# Mutating a nanobody against a DUF4279 domain

A tyrosine sits on one strand of the target, a DUF4279 domain-containing protein from Eubacteriales, and all three CDR loops of the starting nanobody reached it. Around it lie neighbouring strands, with loops at the edges of the site. Every structure and binding effect described here was computed, and none was measured in a laboratory.

Target sequence: MKQFCIQMIDFRVTSTWWKRLVKHFIKPGDAFEIRCWKEEVAEITEATFYGETVEDKNEVSIKGKITSELLDLLLEEPLDKDIYNKMTRFFTVNVKNGACDFCSAHYGTEMYIGVVSNEDLTFCEQIMQEYGDSFSIHIYESL

Starting nanobody: QVQLVESGGGLVQPGRSLRLSCAASGYSISSANMAWYRQAPGKQRELVASIFVFGTTDYADSVKGRFTISRDNGKNTVYLQMNSLKPEDTAVYYCNVIIRDYWGQGTQVTVSS

Predicted complex (target, then binder):
């Protein structure tokens, strides 16, 4: 399995790349974990509708299954996007299914995708090539 | 401001154990590829262990079976459990955030009888 790693360098890019990858890899019924800083009360409140909440020191973990409604929420633009340069409102979004392991970190400025197929790897490479030097891309051989 | 602070080093006898900690602030290590490196006097810095976002781990051949990398998401801390220590494990150990190339200041481990 390969890990496709994305680091945003040019924080002026829009969330289009993020949304394309999310729509491709994440489906209703997938297991998720959303993590927020404990001070992010609004985000925790929103995520709690979709899962079970556990405090974890400085962060809060919300776990459940992806619904169509949650997927729509993930794809909404954050209200404070221009201030904080966020692709999504949630600090960390982890998703797992039979096709991949998926992690959007630091409001989507970093993304990690554990890919089992060459087709999905090619898809990721093709999307990110459109953005040139706006991102740093690394592929690691796990295992 | 991102800071990585290593701790838990010290002087120990061969065959003993140490647990290193790397506490992060200003960055969440729970969703990052993290590594431990070490540098002995007069040698190049070498990779010791990695823990990837999805939980897989990788180890240098010289430490495989003796060292274990782990993390505690709630404490924002990465650990290196070092068992069956040998004199050749003597080095300064550094914590690293791979994708961002952030480094700590290091903690000294000395294995000597």
């Amino acid at each position: 399995m390969k890990q496709f790693c994305i680091q945003m360098i040019d924080f002026r890019v829009t969330s289009t790349w993020w949304k394309r990858l999310v729509k491709h890899f994440i489906k209703p019924g997938d297991a998720f974990e959303i993590r927020c800083w404990k001070e992010e009360v609004a985000e925790i409140t929103e995520a709690t509708f979709y899962g079970e909440t556990v405090e974890d020191k400085n962060e809060v973990s919300i776990k459940g299954k992806i619904t169509s409604e949650l997927l729509d929420l993930l794809l909404e633009e954050p209200l404070d996007k221009d201030i904080y340069n966020k692709m999504t409102r949630f600090f960390t979004v982890n998703v797992k299914n039979g096709a991949c392991d998926f992690c959007s970190a630091h409001y989507g400025t970093e993304m990690y995708i554990g890919v089992v197929s060459n087709e999905d790897l090619t898809f990721c490479e093709q999307i990110m090539q459109e953005y040139g030097d706006s991102f740093s891309i690394h592929i690691y051989e796990s295992l | 401001q991102v800071q990585l602070v290593e701790s838990g080093g010290g002087l120990v006898q061969p065959g003993r154990s140490l647990r290193l900690s790397c506490a992060a602030s200003g960055y969440s290590i729970s969703s990052a590829n993290m590594a431990w490196y070490r540098q002995a006097p007069g040698k190049q810095r070498e990779l010791v262990a990695s823990i990837f976002v999805f939980g897989t781990t990788d180890y240098a051949d010289s430490v495989k079976g003796r060292f274990t990398i782990s993390r505690d998401n709630g404490k924002n801390t990465v650990y290196l459990q070092m068992n069956s220590l040998k004199p050749e494990d003597t080095a300064v150990y550094y914590c690293n955030v791979i994708i961002r190339d952030y480094w700590g200041q290091g903690t000294q481990v000395t294995v000597s009888s």

Numbering runs sequentially along each chain, with no antibody scheme, making that tyrosine the target's Y112. A script chose the mutations, all in the nanobody, and each trial was compared with the parent, the best design up to that point.

## Trial 1: S28D + I99V

In CDR1, S28 rested against the target's W37 and F91 and hydrogen-bonded to its E59. In CDR3, I99 touched the target's Q7 and Y112. The pair was predicted to be damaging, and no reliable pose emerged. Aspartate may have repelled E59, while valine offered less packing surface, but their effects could not be separated.

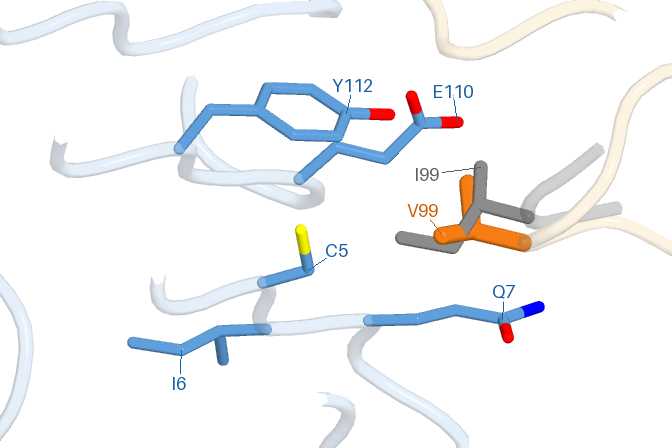
I99V near the target's Q7 and Y112, with the old side chain in gray, the new one in orange and target residues in blue. Each close-up shows one of several predicted models, with close polar atoms joined by dashes; a bond that most other predictions lack is treated as absent in the text.

## Trial 2: S28H

Here only the serine beside the target's W37, E59 and F91 changed. Histidine came out behind in the prediction, with the nanobody's placement uncertain. A ring probably fitted poorly where a small hydroxyl had served.

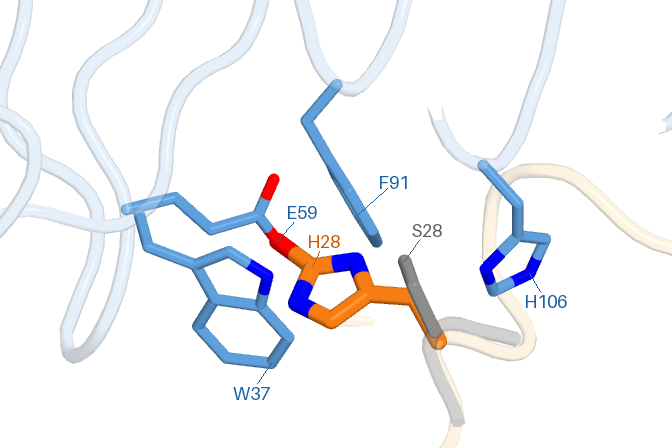
S28H with the target's W37, E59, F91 and H106.

## Trial 3: S31F + F52I

S31 in CDR1 lay against the target's A105, and F52 in CDR2 against its Y140. This design was inferior by the score and lacked a convincing pose. Phenylalanine may have crowded the serine's space, though the change at 52 could also have contributed.

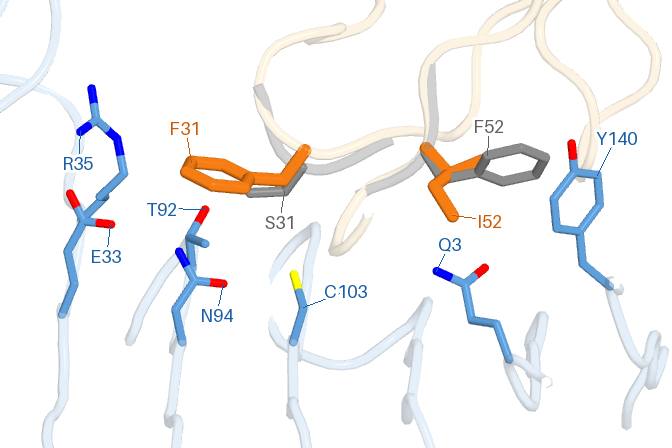
S31F + F52I amid target residues including T92, C103 and Y140.

## Trial 4: S31V + V53P

Besides S31's contact with the target's A105, this trial altered V53, which packed against the target's C103 and Y112 from CDR2. The mutations were predicted to be severely damaging. No dependable complex formed in the model. Proline restricts the backbone and may have distorted CDR2, while valine removed a hydroxyl from CDR1.

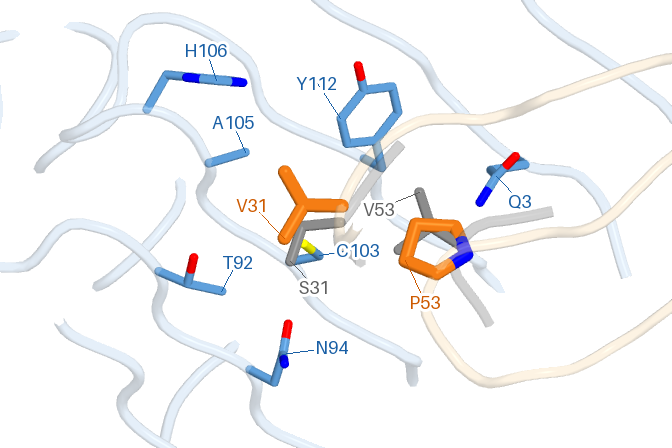
S31V + V53P with the target's C103, A105 and Y112.

## Trial 5: I99Y

I99 was the CDR3 residue leaning on the target's Q7 and Y112. Tyrosine there was predicted to be advantageous, and this design became the parent.

Y99 packed against different target residues, C5 and H138, and the backbone of neighbouring I98 gained a hydrogen bond to the target's Q7. Framework D72 also ceased to sit near the like-charged D56 of the target. The longer aromatic side chain probably reached surface that isoleucine could not, letting the nanobody settle a little differently.

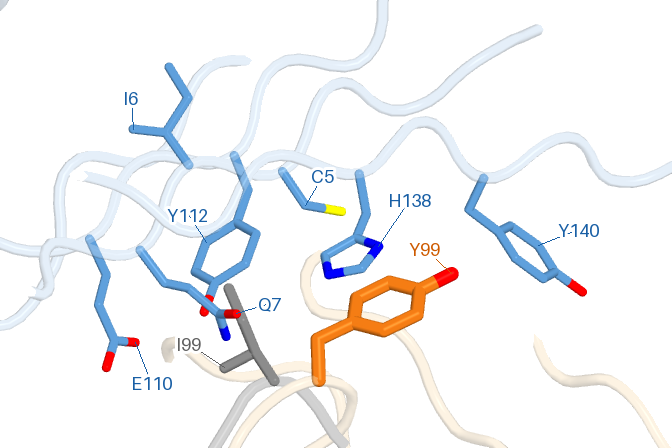
I99Y among the target's C5, Q7, Y112 and H138.

## Trial 6: S30Y + F54V

S30 in CDR1 only grazed the target's R35 and E59. F54 in CDR2 nestled among its Q3, D101, F102, C103, Y112, I113 and G114. The variant fell far behind in the prediction and could not be placed with confidence. Valine would cover much less of that patch, although the new tyrosine might also have interfered.

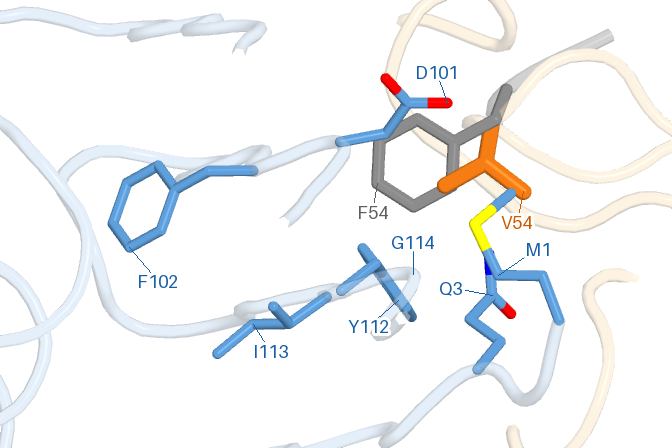
F54V beside the target's Q3, D101, F102 and Y112.

## Trial 7: S28R + D58N

In this parent, S28 kept its contacts with the target's W37, F91 and E59, and its backbone hydrogen-bonded to the target's H106. D58 in CDR2 had no consistent partner. By the score, the result was greatly inferior.

R28 formed a salt bridge with E59 and still touched F91, but lost W37 and the H106 bond. N58 remained unengaged, and Y99 gained a hydrogen bond to the target's Y140. The new charge pair apparently did not make up for losing serine's compact fit, though D58N may have shared the blame.

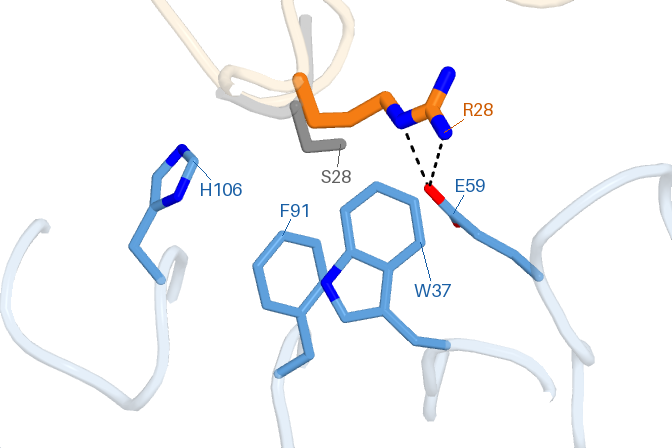
S28R with the target's W37, E59, F91 and H106.

## Trial 8: Y27Q + N33H

Both mutations lay in CDR1. Y27 packed against the target's H106 and E110 and hydrogen-bonded to the latter, while N33 had begun by contacting the target's Q3 and Y112. The prediction put the pair far behind, with no trustworthy pose. Glutamine lacks tyrosine's flat face, and histidine may have been too bulky at 33.

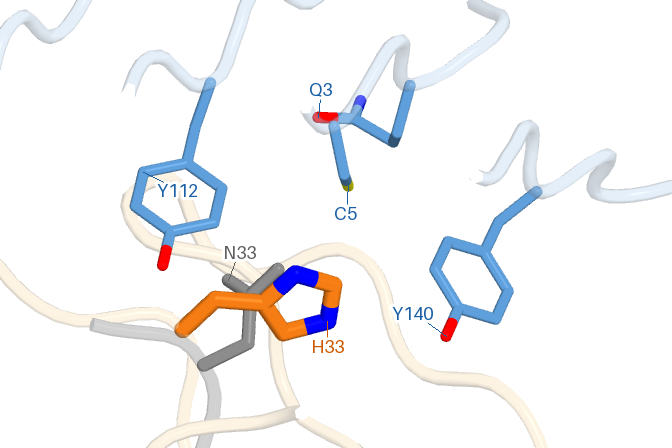
N33H near the target's Q3, C5, Y112 and Y140.

## Trial 9: Y99W + R100N

Y99 lay on the target's C5 and H138. Next along CDR3, R100 touched the target's Q7, hydrogen-bonded to its M8 backbone and formed a salt bridge with its E110. Replacing both was predicted to be highly damaging.

W99 kept the same partners, but N100 made only a hydrogen bond to E110. That suggests the loss of arginine's reach and charge mattered, without clearing the tryptophan.

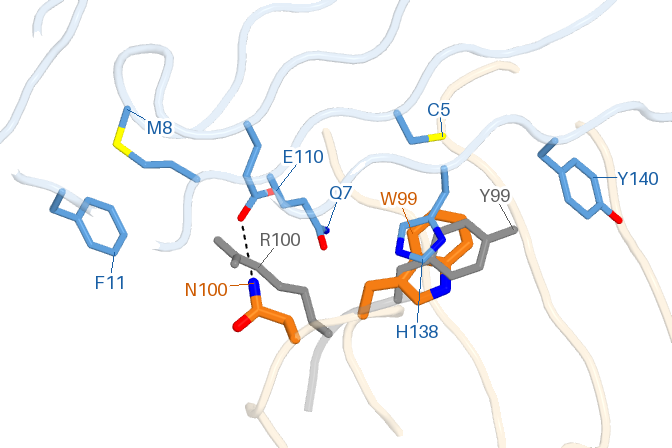
Y99W + R100N with the target's C5, Q7, M8, E110 and H138.

## Trial 10: Y27L + R100G

Y27 and R100 both engaged the target's E110, by a hydrogen bond and a salt bridge respectively. Their replacement was markedly inferior by the score, and the binding mode was unresolved. Neither leucine nor glycine has a polar side chain, so the glutamate probably lost both partners.

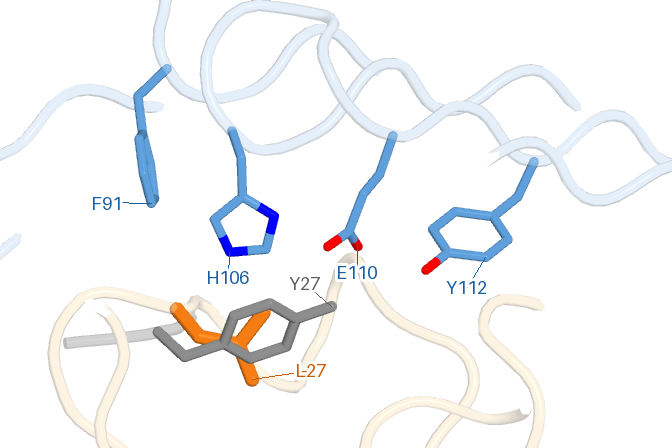
Y27L beside the target's H106 and E110.

## Trial 11: Y27W + D58R

Y27 contacted the target's H106 and E110, whereas D58 had no regular contact. This combination came out far behind in the prediction and yielded no credible pose. Tryptophan is aromatic but cannot reproduce tyrosine's hydroxyl geometry. The charge reversal at 58 was another possible cause.

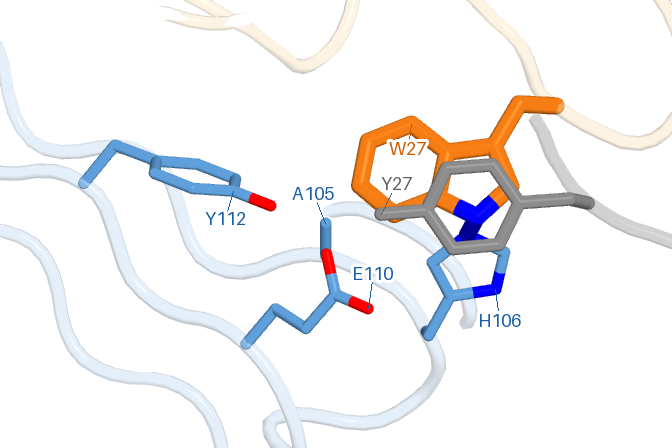
Y27W with the target's A105, H106, E110 and Y112.

## Trial 12: F54R

F54 sat between the target's D101–C103 and Y112–G114 stretches, also touching its Q3. Arginine alone was predicted to be very damaging, leaving the pose uncertain. Even with the acidic D101 nearby, a flexible, charged side chain seemed a poor substitute for the ring.

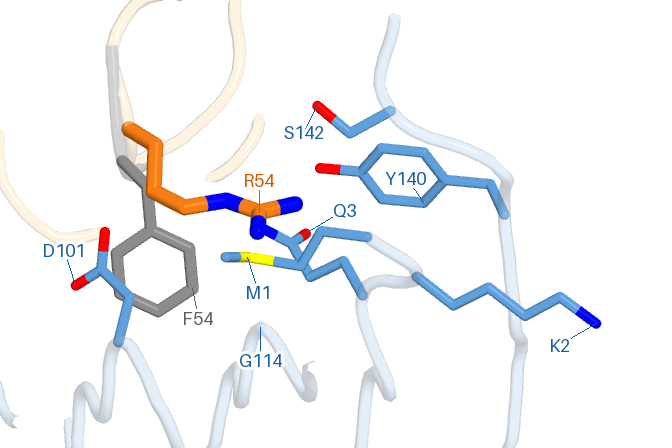
F54R near the target's Q3, D101 and G114.

## Trial 13: S31L + Y99F

S31 now hydrogen-bonded to the target's T92 as well as touching its A105, and Y99 packed on its C5 and H138. The design was far inferior by the score, without a reliable placement. Both mutations removed a hydroxyl. A third setback with a larger, nonpolar residue at 31 suggested a preference for serine, though none of those mutations was tested alone.

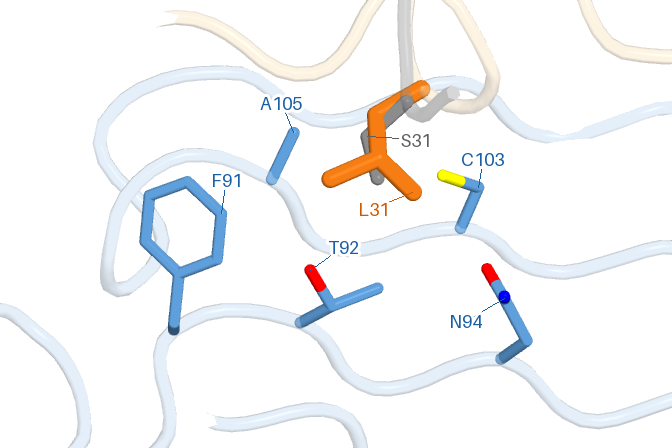
S31L with the target's T92, C103 and A105.

## Trial 14: S30T + F52Y

S30 brushed the target's R35 and E59, and F52 rested on its Y140. These conservative mutations came out ahead in the prediction, and both passed into the new parent. T30 and Y52 kept the same partners as their predecessors, so the contacts did not explain the gain.

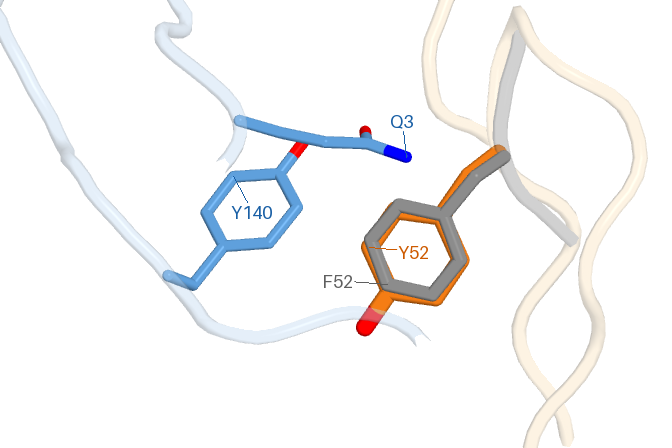
F52Y beside the target's Q3 and Y140.

## Trial 15: D58G + R100S

D58 still lacked a partner, while R100 engaged the target's Q7, M8 and E110. The pair was predicted to be strongly damaging. Neither G58 nor S100 held a lasting contact, and I98 lost its backbone bond to Q7. Shortening the arginine was the likelier cause, as it appeared to loosen CDR3's hold.

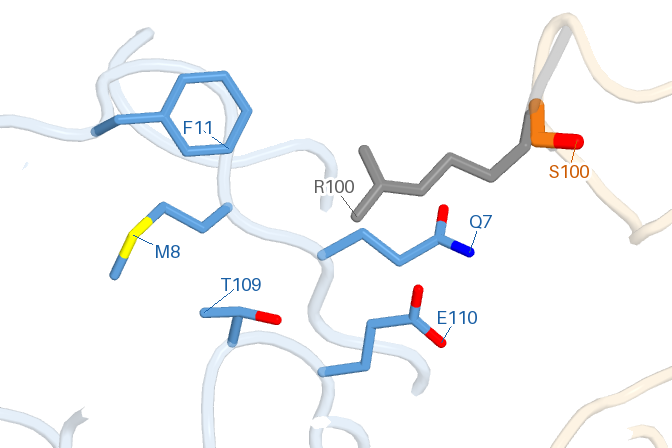
R100S near the target's Q7, M8 and E110.

## Trial 16: Y52I + D58G

Both positions were in CDR2, where Y52 packed on the target's Y140 and D58 made no persistent contact. The result was superior by the score and became the parent.

I52 still met Y140, and G58 lightly touched the target's L143. Y140 also gained a hydrogen bond from the nanobody's S50 and packing from its I98. N33 regained its bond to the target's Q3, while R100 lost its bond to the M8 backbone. Smaller side chains may have let this face approach more closely, but neither mutation could be credited alone. Both substitutions had appeared in losing pairs, a reminder that a pair's outcome need not describe each member.

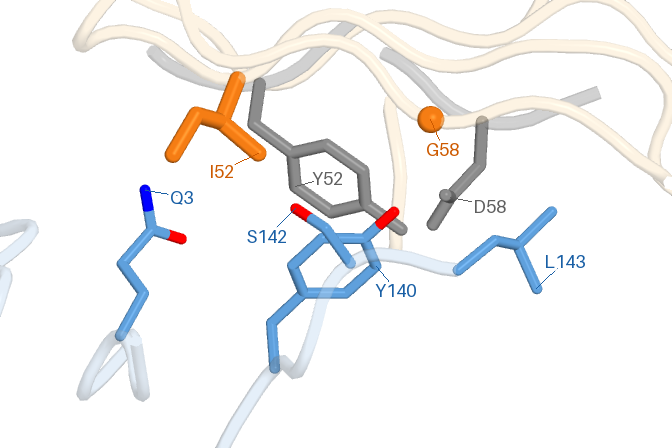
Y52I + D58G with the target's Q3, Y140, S142 and L143.

## Trial 17: F54V

F54 still occupied its patch around the target's C103 and Y112. Valine, this time on its own, came out far behind in the prediction, with no convincing pose. The small branched side chain probably left too much of the patch uncovered.

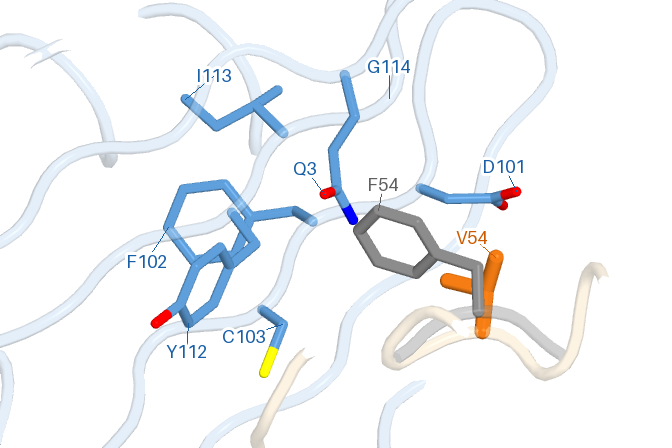
F54V among the target's Q3, D101–C103 and Y112–G114.

## The resulting design

The best design came from trial 16 and carried S30T + F52I + D58G + I99Y relative to the start. It was far ahead of the starting nanobody in the prediction, although its modelled interface was only moderately confident.

Final nanobody: QVQLVESGGGLVQPGRSLRLSCAASGYSITSANMAWYRQAPGKQRELVASIIVFGTTGYADSVKGRFTISRDNGKNTVYLQMNSLKPEDTAVYYCNVIYRDYWGQGTQVTVSS

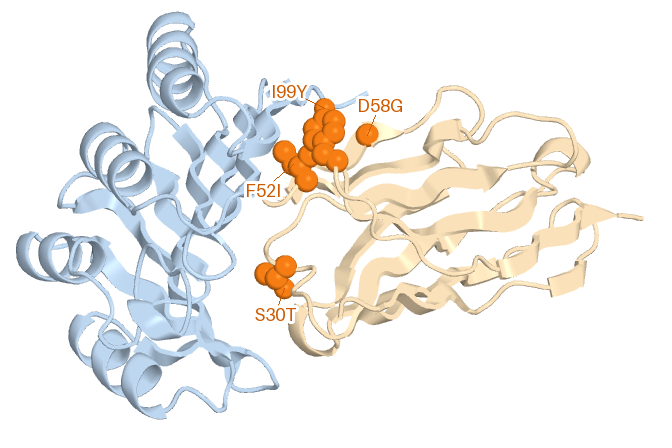
The whole final complex, with the target in pale blue, the nanobody in pale orange and side chains that differ from the start as orange spheres.

## What this target wants from a binder

The predictions favored phenylalanine at nanobody position 54, spanning the target's strands around C103 and Y112, and tyrosine at 99, reaching its C5, H138 and Y140. Both positions had support from single mutations. The target's Y140 also suited a cluster of nanobody residues: isoleucines at 52 and 98 for packing, and serine at 50 for a hydrogen bond, with glycine at 58 in the same design.

In CDR1, the predictions favored a small serine at 28, bonding to the target's E59. Paired mutations more tentatively supported serine at 31 for the target's T92, tyrosine at 27 for its H106 and E110, and asparagine at 33 for its Q3. They likewise supported valine at 53 and arginine at 100, although R100's only clear contact in the final model was with the target's Q7.

The changes to avoid, on these predictions, were shrinking or charging 54, enlarging 28 or 31, putting proline at 53 and shortening 100. A nearby acidic residue on the target was not reason enough to introduce arginine.